# Side-chain changes in a minibinder against a Linum lipid-transfer protein

The target is a non-specific lipid-transfer protein from Linum.

Target sequence: MISQSATRSDAAVVGCNDVRSKAGPCLSYAEGKGDQNTVPPACCDGMRNISAEAKTVEDKKGVCNCLRQVFQMFKKGLVDSWLQQIPGRCGVDVPFKLSIDADCDRFDIETPLV

Starting binder sequence: MTIKERIVARKLRRLQRIYRRLRRRGRPTDRSVEIFISELFELNRIAREELGNDELEDEIQALYMEIISEQ

This is the structural model for those sequences.
């Protein structure tokens, strides 16, 4: 039986501060005050960077939890339908629902279709 | 302003002073920032759910935005 020694970065933990900073520009859009069709480039770039950094299921759950806490904090001022549309409008594959009510324990990101 | 609202406001001002002192000394560590944000999440929950105080909630969220904009 061969023991699998972990490499020095094979279980990279995505930092919540980094995730929150990169998602920050999305908050202004999700307030529902501007043009719904125009997601700020900084928001889309942030979401792309987060998606690229979150490689493992654990990373993706961590990202989801970090963002859910932020969205819950700001939920009085956020329009959830605008928030949910960000991945599609940016063309970014986000493996969980970008939403105030995201369930970070019940998404399947390994086999999204049967 | 109620006594409980004054307690939350005082905790918020303390967090703000400590954060700004640490920033003046150099960039706070990621662990320190996580602690500040965790405290802000709890104060925000209290301000919204227990107090229904929109102004306190806005002030808490303003400090959150200050912190994350400097990361």
């Amino acid at each position: 039986m061969i023991s699998q020694s972990a490499t020095r970065s094979d279980a990279a933990v995505v930092g919540c501060n980094d995730v929150r900073s990169k998602a920050g520009p999305c908050l202004s859009y999700a307030e529902g005050k501007g043009d719904q069709n125009t997601v700020p480039p900084a928001c889309c770039d942030g979401m792309r960077n987060i998606s690229a950094e979150a490689k493992t299921v654990e990373d993706k759950k961590g990202v989801c939890n970090c963002l859910r806490q932020v969205f819950q904090m700001f939920k009085k001022g956020l329009v959830d339908s605008w928030l949910q549309q960000i991945p599609g409008r940016c063309g970014v594959d986000v493996p969980f629902k970008l939403s105030i009510d995201a369930d970070c324990d019940r998404f399947d990101i390994e086999t999204p279709l049967v | 302003m109620t006594i409980k609202e004054r307690i939350v406001a005082r905790k918020l001002r303390r967090l703000q002073r400590i954060y700004r002192r640490l920033r003046r000394r150099g960039r706070p560590t990621d662990r320190s920032v996580e602690i500040f944000i965790s405290e802000l999440f709890e104060l925000n929950r209290i301000a919204r759910e227990e107090l229904g105080n929109d102004e306190l909630e806005d002030e808490i969220q303003a400090l959150y935005m200050e912190i994350i904009s400097e990361q």

Every structure and binding outcome described here is a computational prediction, not a measurement.

## 1. E34L and E57K

Binder Glu34, on helix 2, forms a salt bridge with target Arg20 and rests against Asn17, while binder Glu57, on helix 3, grazes target Met73 and Lys76. Applied to the starting design, E34L with E57K is predicted to disfavor binding, and neither is kept.

Leu34 still meets target Asn17 but cannot pair with Arg20, and Lys57 has no lasting partner. Binder Asp30 and Val33 also lose target Asn17. The missing salt bridge is a plausible cause, although the changes are not separated.

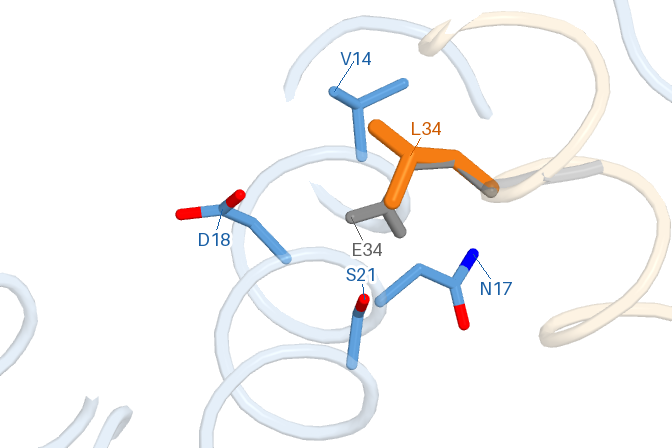
E34L near target Val14, Asn17, Asp18 and Ser21 (blue), with the old side chain gray, the new one orange and the old binder laid onto the new pose. Dashes in these pictures mark polar contacts in a single prediction; a bond that most other predictions lack is treated as absent in the text.

## 2. I60E and Y64W

On binder helix 3, Ile60 only brushes target Met73, whereas Tyr64 lies against target Arg20, Val70, Met73 and Phe74. I60E with Y64W probably leaves the binder holding the target far less tightly in the prediction, and both are dropped.

The mutant cannot be placed reliably, so its contacts are unknown. A charge beside this largely nonpolar patch, a bulkier ring within it, or both could be responsible.

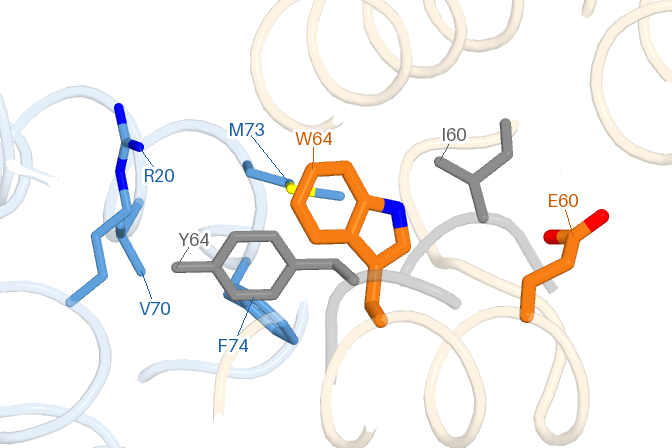
Y64W and I60E laid onto the earlier pose, with target Arg20, Val70, Met73 and Phe74.

## 3. D30L and R48T

Binder Asp30 makes a backbone hydrogen bond to target Asn17. Farther along helix 2, Arg48 bonds to the backbone of target Gln72 and lies against the like-charged Lys75. The prediction flags D30L with R48T as probably much looser than the running best, which stays in place.

Neither new residue holds the target. The binder shifts, and its Glu34 loses the salt bridge to target Arg20. Losing attachments at both ends of the helix may explain the movement.

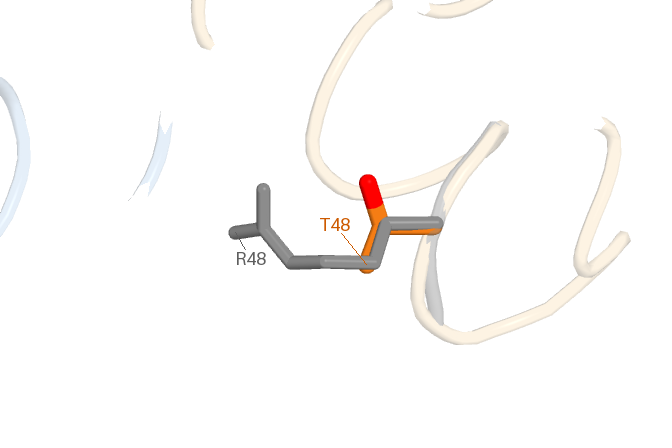
R48T, with the old binder laid onto the new pose and no target residue near enough to draw.

## 4. E34Q

This change removes the charge that binder Glu34 offers target Arg20 while nearly preserving its shape. Predicted engagement of the target by the E34Q mutant wanes sharply, so glutamate stays.

Gln34 only skims target Asn17, Asp18 and Ser21. The binder moves, and its Asp30 and Val33 let go of target Asn17. Because the change is isolated and otherwise conservative, it suggests that the negative charge itself helps position helix 2.

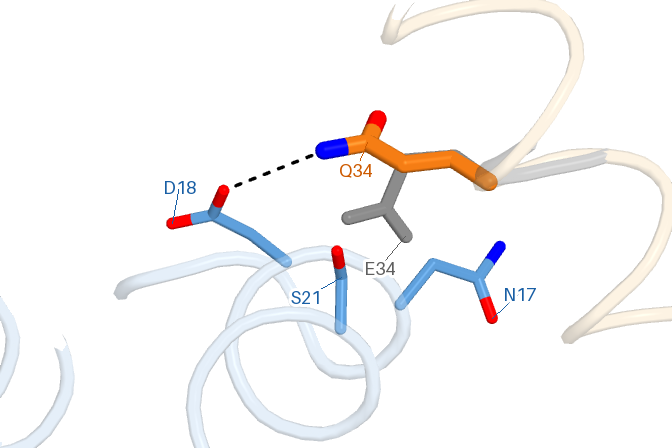
E34Q near target Asn17, Asp18 and Ser21, with the old binder laid onto the new pose.

## 5. I60A and Y64N

Binder Ile60, at the edge of target Met73, and binder Tyr64, against target Arg20, Val70, Met73 and Phe74, both become smaller. With I60A and Y64N installed, the design is expected to prove a far inferior binder, and it is set aside.

No dependable binding arrangement emerges. A small, polar asparagine probably cannot replace a ring over this nonpolar surface, though I60A may contribute.

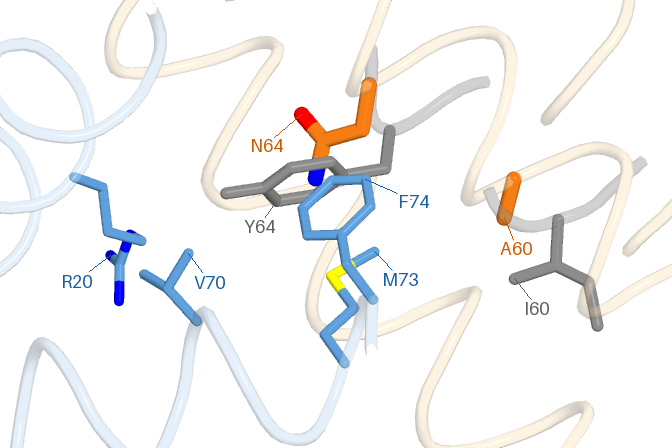
Y64N and I60A with target Arg20, Val70, Met73 and Phe74.

## 6. D30P and E34F

Binder Asp30 and Glu34 both contact target Asn17, and Glu34 also pairs with target Arg20. D30P with E34F likely makes the modelled binder much looser than the running best, and neither is retained.

Pro30 makes no persistent contact, while Phe34 leans on target Asn17 and Asp18. Aromatic packing appears to be a poor substitute for the salt bridge, but proline could also disturb the local backbone.

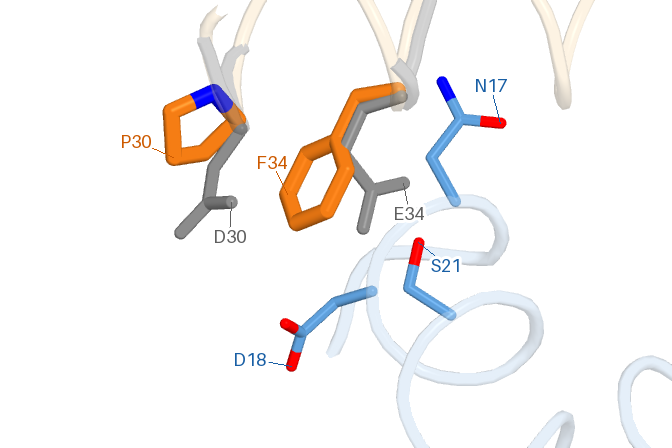
E34F and D30P near target Asn17, Asp18 and Ser21, with the old binder laid onto the new pose.

## 7. E34L and Q71V

Binder Glu34, the partner of target Arg20, changes together with the binder's terminal Gln71, which grazes target Ser21. Applied to the running best, E34L with Q71V strongly disfavors predicted binding and is discarded.

Leu34 has only glancing contact with target Asn17, Asp18 and Ser21, and Val71 has none that lasts. Given the result for E34Q, the lost charge is the likelier cause.

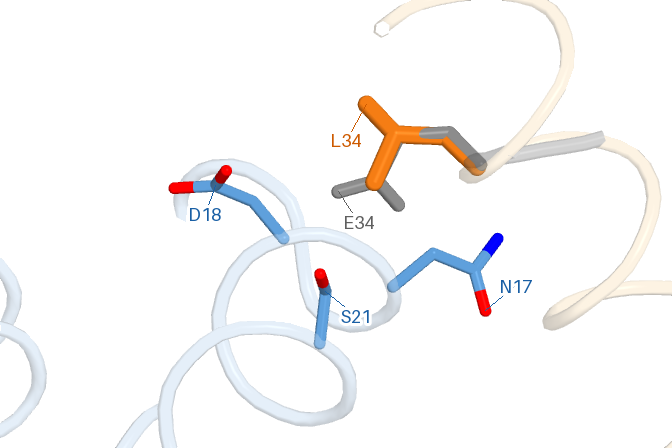
E34L beside target Asn17, Asp18 and Ser21, with the old binder laid onto the new pose.

## 8. Y64F

This change removes only the hydroxyl from binder Tyr64, which contacts target Arg20, Val70, Met73 and Phe74. As modelled, Y64F probably leaves the binder gripping the target more tightly, and the mutant becomes the running best.

Phe64 keeps target Val70, Met73 and Phe74 but gives up Arg20, as does binder Phe41. No added contact explains the gain. A purely nonpolar ring may suit this patch because it has no hydroxyl to strip of water.

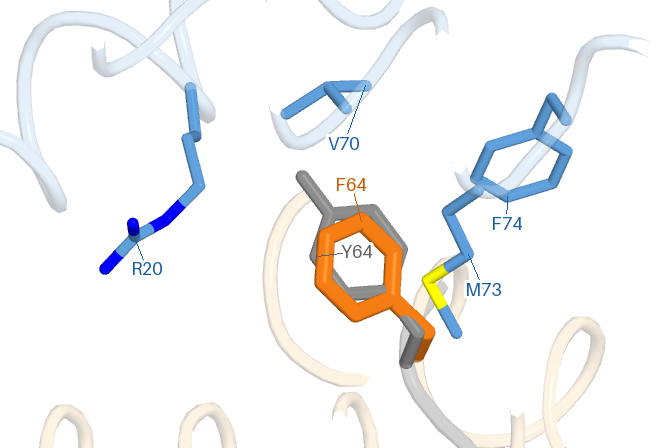
Y64F with target Arg20, Val70, Met73 and Phe74.

## 9. Q61L

Binder Gln61, on helix 3, hydrogen-bonds to the backbone of target Met73 and lies against Met73 and Phe74. Q61L is flagged in the prediction as probably far looser than the running best and is not adopted.

Leu61 retains only target Phe74, and binder Phe64 also loses target Met73. Contacts gained by binder Asn44 do not compensate. A branched, nonpolar side chain seems ill suited to a site that includes polar backbone atoms.

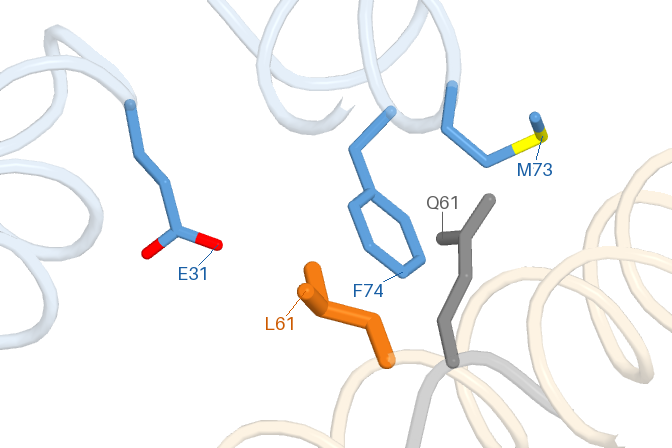
Q61L with target Glu31, Met73 and Phe74.

## 10. S38Q and Q61K

Binder Ser38, on helix 2, has no regular partner, while binder Gln61 contacts target Met73 and Phe74. Computed engagement of the target by the S38Q and Q61K mutant intensifies, and both changes join Y64F.

The longer Gln38 reaches target Gln69 with a hydrogen bond. Lys61 loses the backbone bond but stays against target Met73 and Phe74. Binder Phe41 gains target Arg20 and Val70, and binder Asp30 adds a hydrogen bond to target Asn17. The added reach at position 38 is a plausible benefit, but neither change is tested alone.

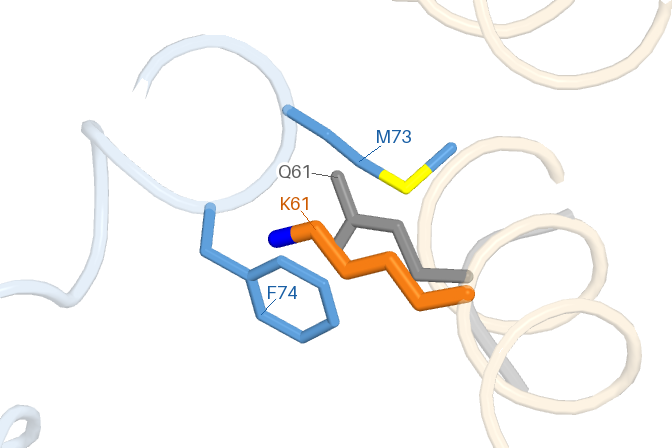
Q61K with target Met73 and Phe74.

## 11. L15I and R48Q

Binder Leu15, on helix 1, makes no sustained target contact, and binder Arg48 now only brushes target Gln72, Met73 and Lys76. With L15I and R48Q installed, the design is predicted to prove a superior binder, and both are carried forward.

Ile15 remains out of contact, while Gln48 settles against target Lys76. Hydrogen bonds involving backbone atoms appear between binder Asn44 and target Met73, and between binder Ile68 and target Ser21. Removing a positive charge near target Lys75 and Lys76 may help, although an internal effect of L15I cannot be excluded.

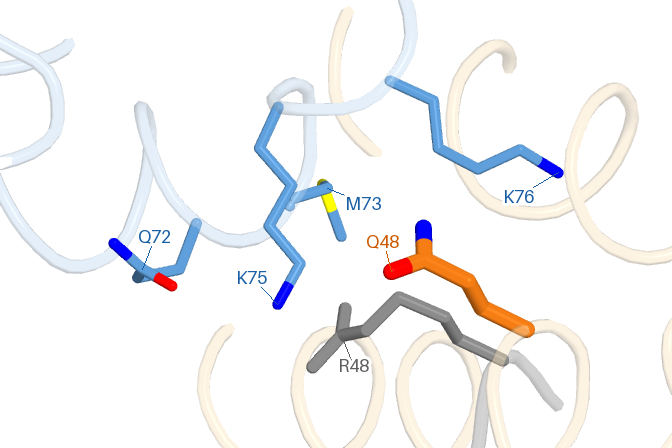
R48Q with target Gln72, Met73, Lys75 and Lys76.

## 12. K61M

Binder Lys61 lies along target Met73 and Phe74. K61M likely makes the binder much looser than the running best in the prediction, so lysine stays.

Met61 holds only target Phe74, as leucine did. The hydrogen bond between binder Gln38 and target Gln69 also disappears. Methionine is long and flexible, so the result suggests that this position needs a polar tip as well as reach.

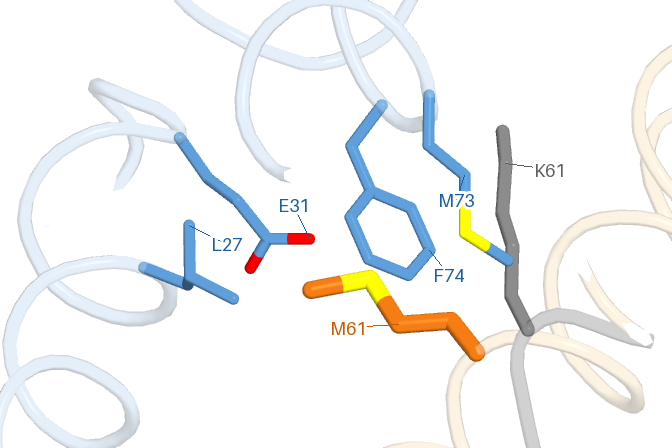
K61M with target Leu27, Glu31, Met73 and Phe74.

## 13. F41L and F64W

Binder Phe41, on helix 2, covers target Arg20, Gln69, Val70 and Met73, and binder Phe64 covers target Val70, Met73 and Phe74. Applied to the running best, F41L with F64W is computed to disfavor binding strongly, and both phenylalanines remain.

Leu41 loses target Arg20 and Val70, while Trp64 keeps the old partners and adds target Arg20. Leucine may leave a gap, or tryptophan may fit awkwardly despite its wider contact; this mutant cannot distinguish the two.

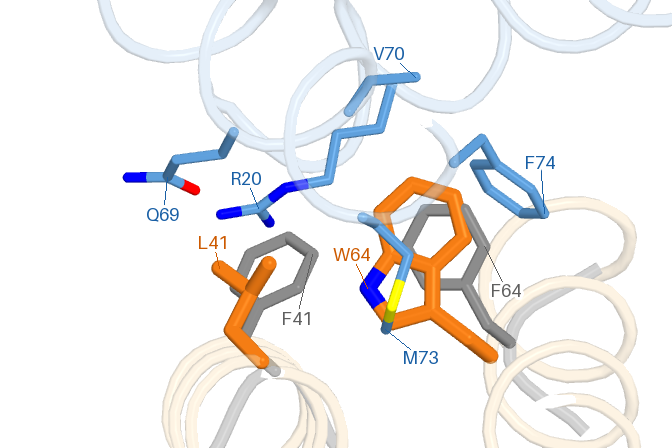
F64W and F41L with target Arg20, Gln69, Val70, Met73 and Phe74.

## 14. K61R

Binder Lys61, against target Met73 and Phe74, is exchanged for another long, positive residue. K61R probably leaves the modelled binder holding the target about as tightly, and the running best is unchanged.

Arg61 keeps both partners and bonds to the backbone of target Met73, while binder Ile68 loses its bond to target Ser21. These effects may offset each other, and the result fits a preference for long side chains with polar ends.

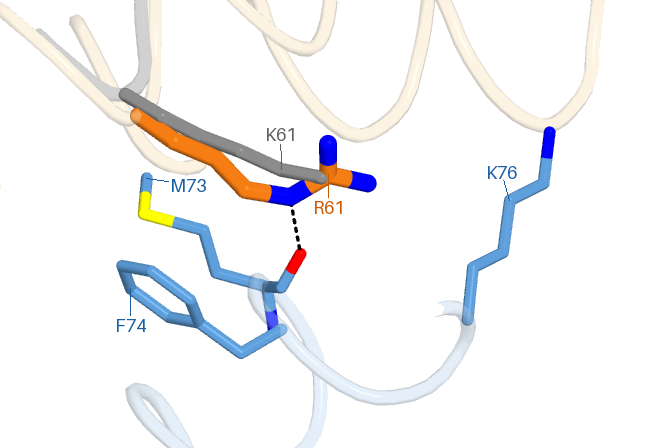
K61R with target Met73, Phe74 and Lys76.

## 15. I37L

Binder Ile37, on helix 2, makes marginal contact with target Arg20. The prediction flags I37L as probably indistinguishable from the running best, and it is not kept.

Leu37 is equally marginal. Binder Gln71 gains contact with target Asn17, while binder Asp30 and Ile68 lose backbone hydrogen bonds. So lightly engaged a position seems to tolerate a different branching pattern.

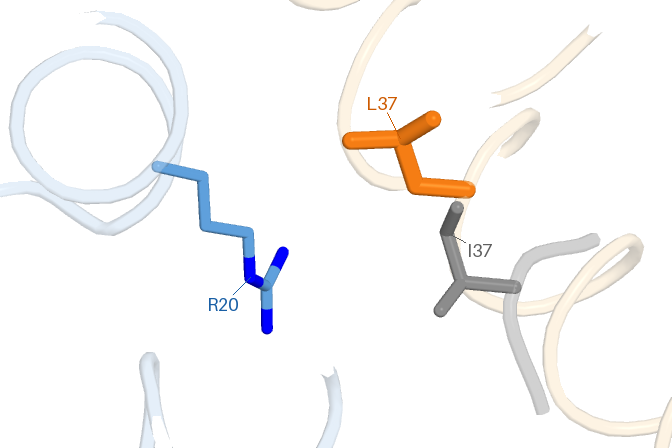
I37L with target Arg20.

## 16. N44L

Binder Asn44, on helix 2, rests against target Met73 and hydrogen-bonds to its backbone. Predicted engagement of the target by the N44L mutant wanes greatly, so asparagine stays.

Leu44 still touches target Met73 but cannot form the bond. Binder Lys61 loses target Met73, and binder Asp30 and Gln38 lose hydrogen bonds to target Asn17 and Gln69, respectively. Since leucine is broadly similar in shape, the asparagine amide probably helps align the wider interface.

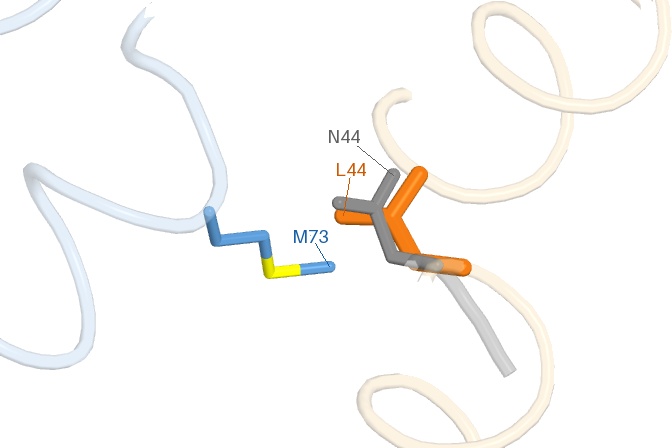
N44L with target Met73.

## 17. E34R

This change reverses the charge of binder Glu34, which forms the salt bridge with target Arg20. With E34R installed, the design is expected to prove an inferior binder, and it is rejected.

Arg34 only grazes target Asn17, and binder Asp30 and Gln38 again lose hydrogen bonds. Loss of the acid is common to every replacement at this position and is the likely cause. The contacts do not explain why reversal costs less here than E34Q does in the starting design.

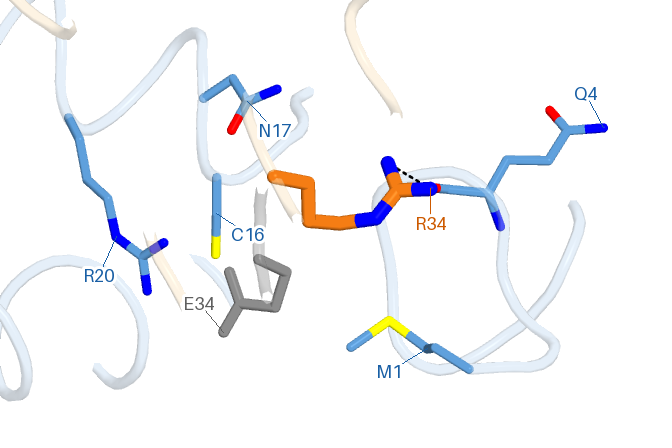
E34R with target Met1, Gln4, Cys16, Asn17 and Arg20.

## 18. I35A and E70N

Neither binder Ile35, on helix 2, nor binder Glu70, on helix 3, consistently touches the target. I35A with E70N likely makes predicted binding neither tighter nor looser than that of the running best, which is retained.

Ala35 and Asn70 also stay clear of the target, and no other contacts change. Their position outside the interface probably accounts for the tolerance.

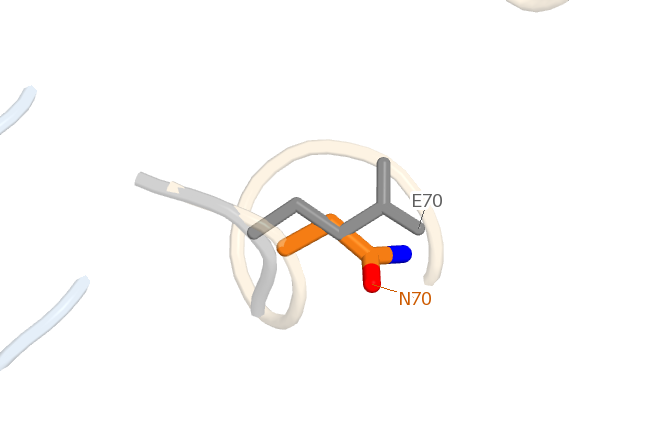
E70N, with no target residue near enough to draw.

## 19. E49D

Binder Glu49, on helix 2, just reaches target Lys75. Applied to the running best, E49D is predicted to be roughly binding-neutral and is not adopted.

The shorter Asp49 keeps the charge but loses that faint contact, which suggests that the contact contributes little.

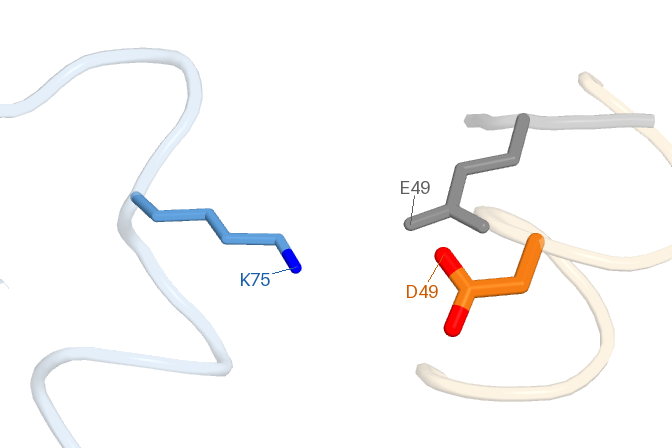
E49D with target Lys75.

## The overall best design and what the predictions favor

The best design is mutant 11, which carries L15I, S38Q, R48Q, Q61K and Y64F. Its predicted binding is far better than that of the starting design, and its interface is modelled with confidence.

Final binder sequence: MTIKERIVARKLRRIQRIYRRLRRRGRPTDRSVEIFIQELFELNRIAQEELGNDELEDEIKALFMEIISEQ

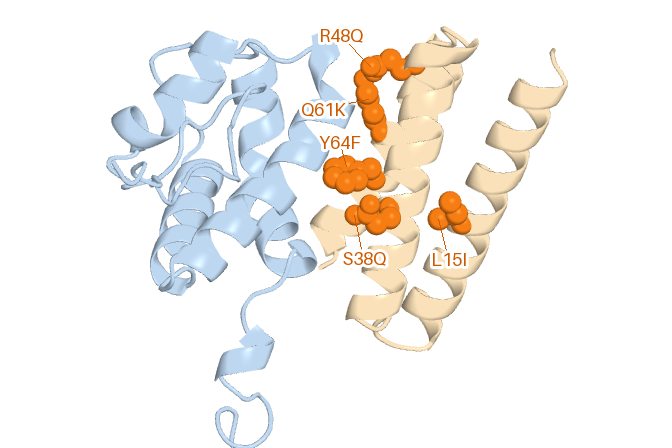
The whole final complex, with the target pale blue, the binder pale orange and the side chains that differ from the start as orange spheres.

The predictions favor a nonpolar center built from binder helices 2 and 3. Phenylalanines at binder positions 41 and 64 together cover target Val70, Met73 and Phe74, and phenylalanine outperforms tyrosine at 64. Binder Met65 extends this surface to target Leu27, and binder Ile68 to target Arg20.

Around that center, they favor specific polar groups: an acid at binder position 34 for target Arg20, asparagine at 44 for the backbone of target Met73, and a long, polar-tipped residue such as lysine or arginine at 61. Binder Asp30 and Val33 hold target Asn17, while binder Asp54 and Glu57 form salt bridges with target Lys76. Glutamines at binder positions 38 and 48 meet target Gln69 and Lys76, although each is supported only as part of a paired change.

The predictions argue most directly against removing the negative charge at binder position 34 and against nonpolar replacements at 44 or 61. Tryptophan or asparagine at 64 and leucine at 41 also appear unfavorable, with less certainty because each comes with a second change. The changes tried at binder positions 35, 37, 49 and 70 are tolerated but bring no predicted gain.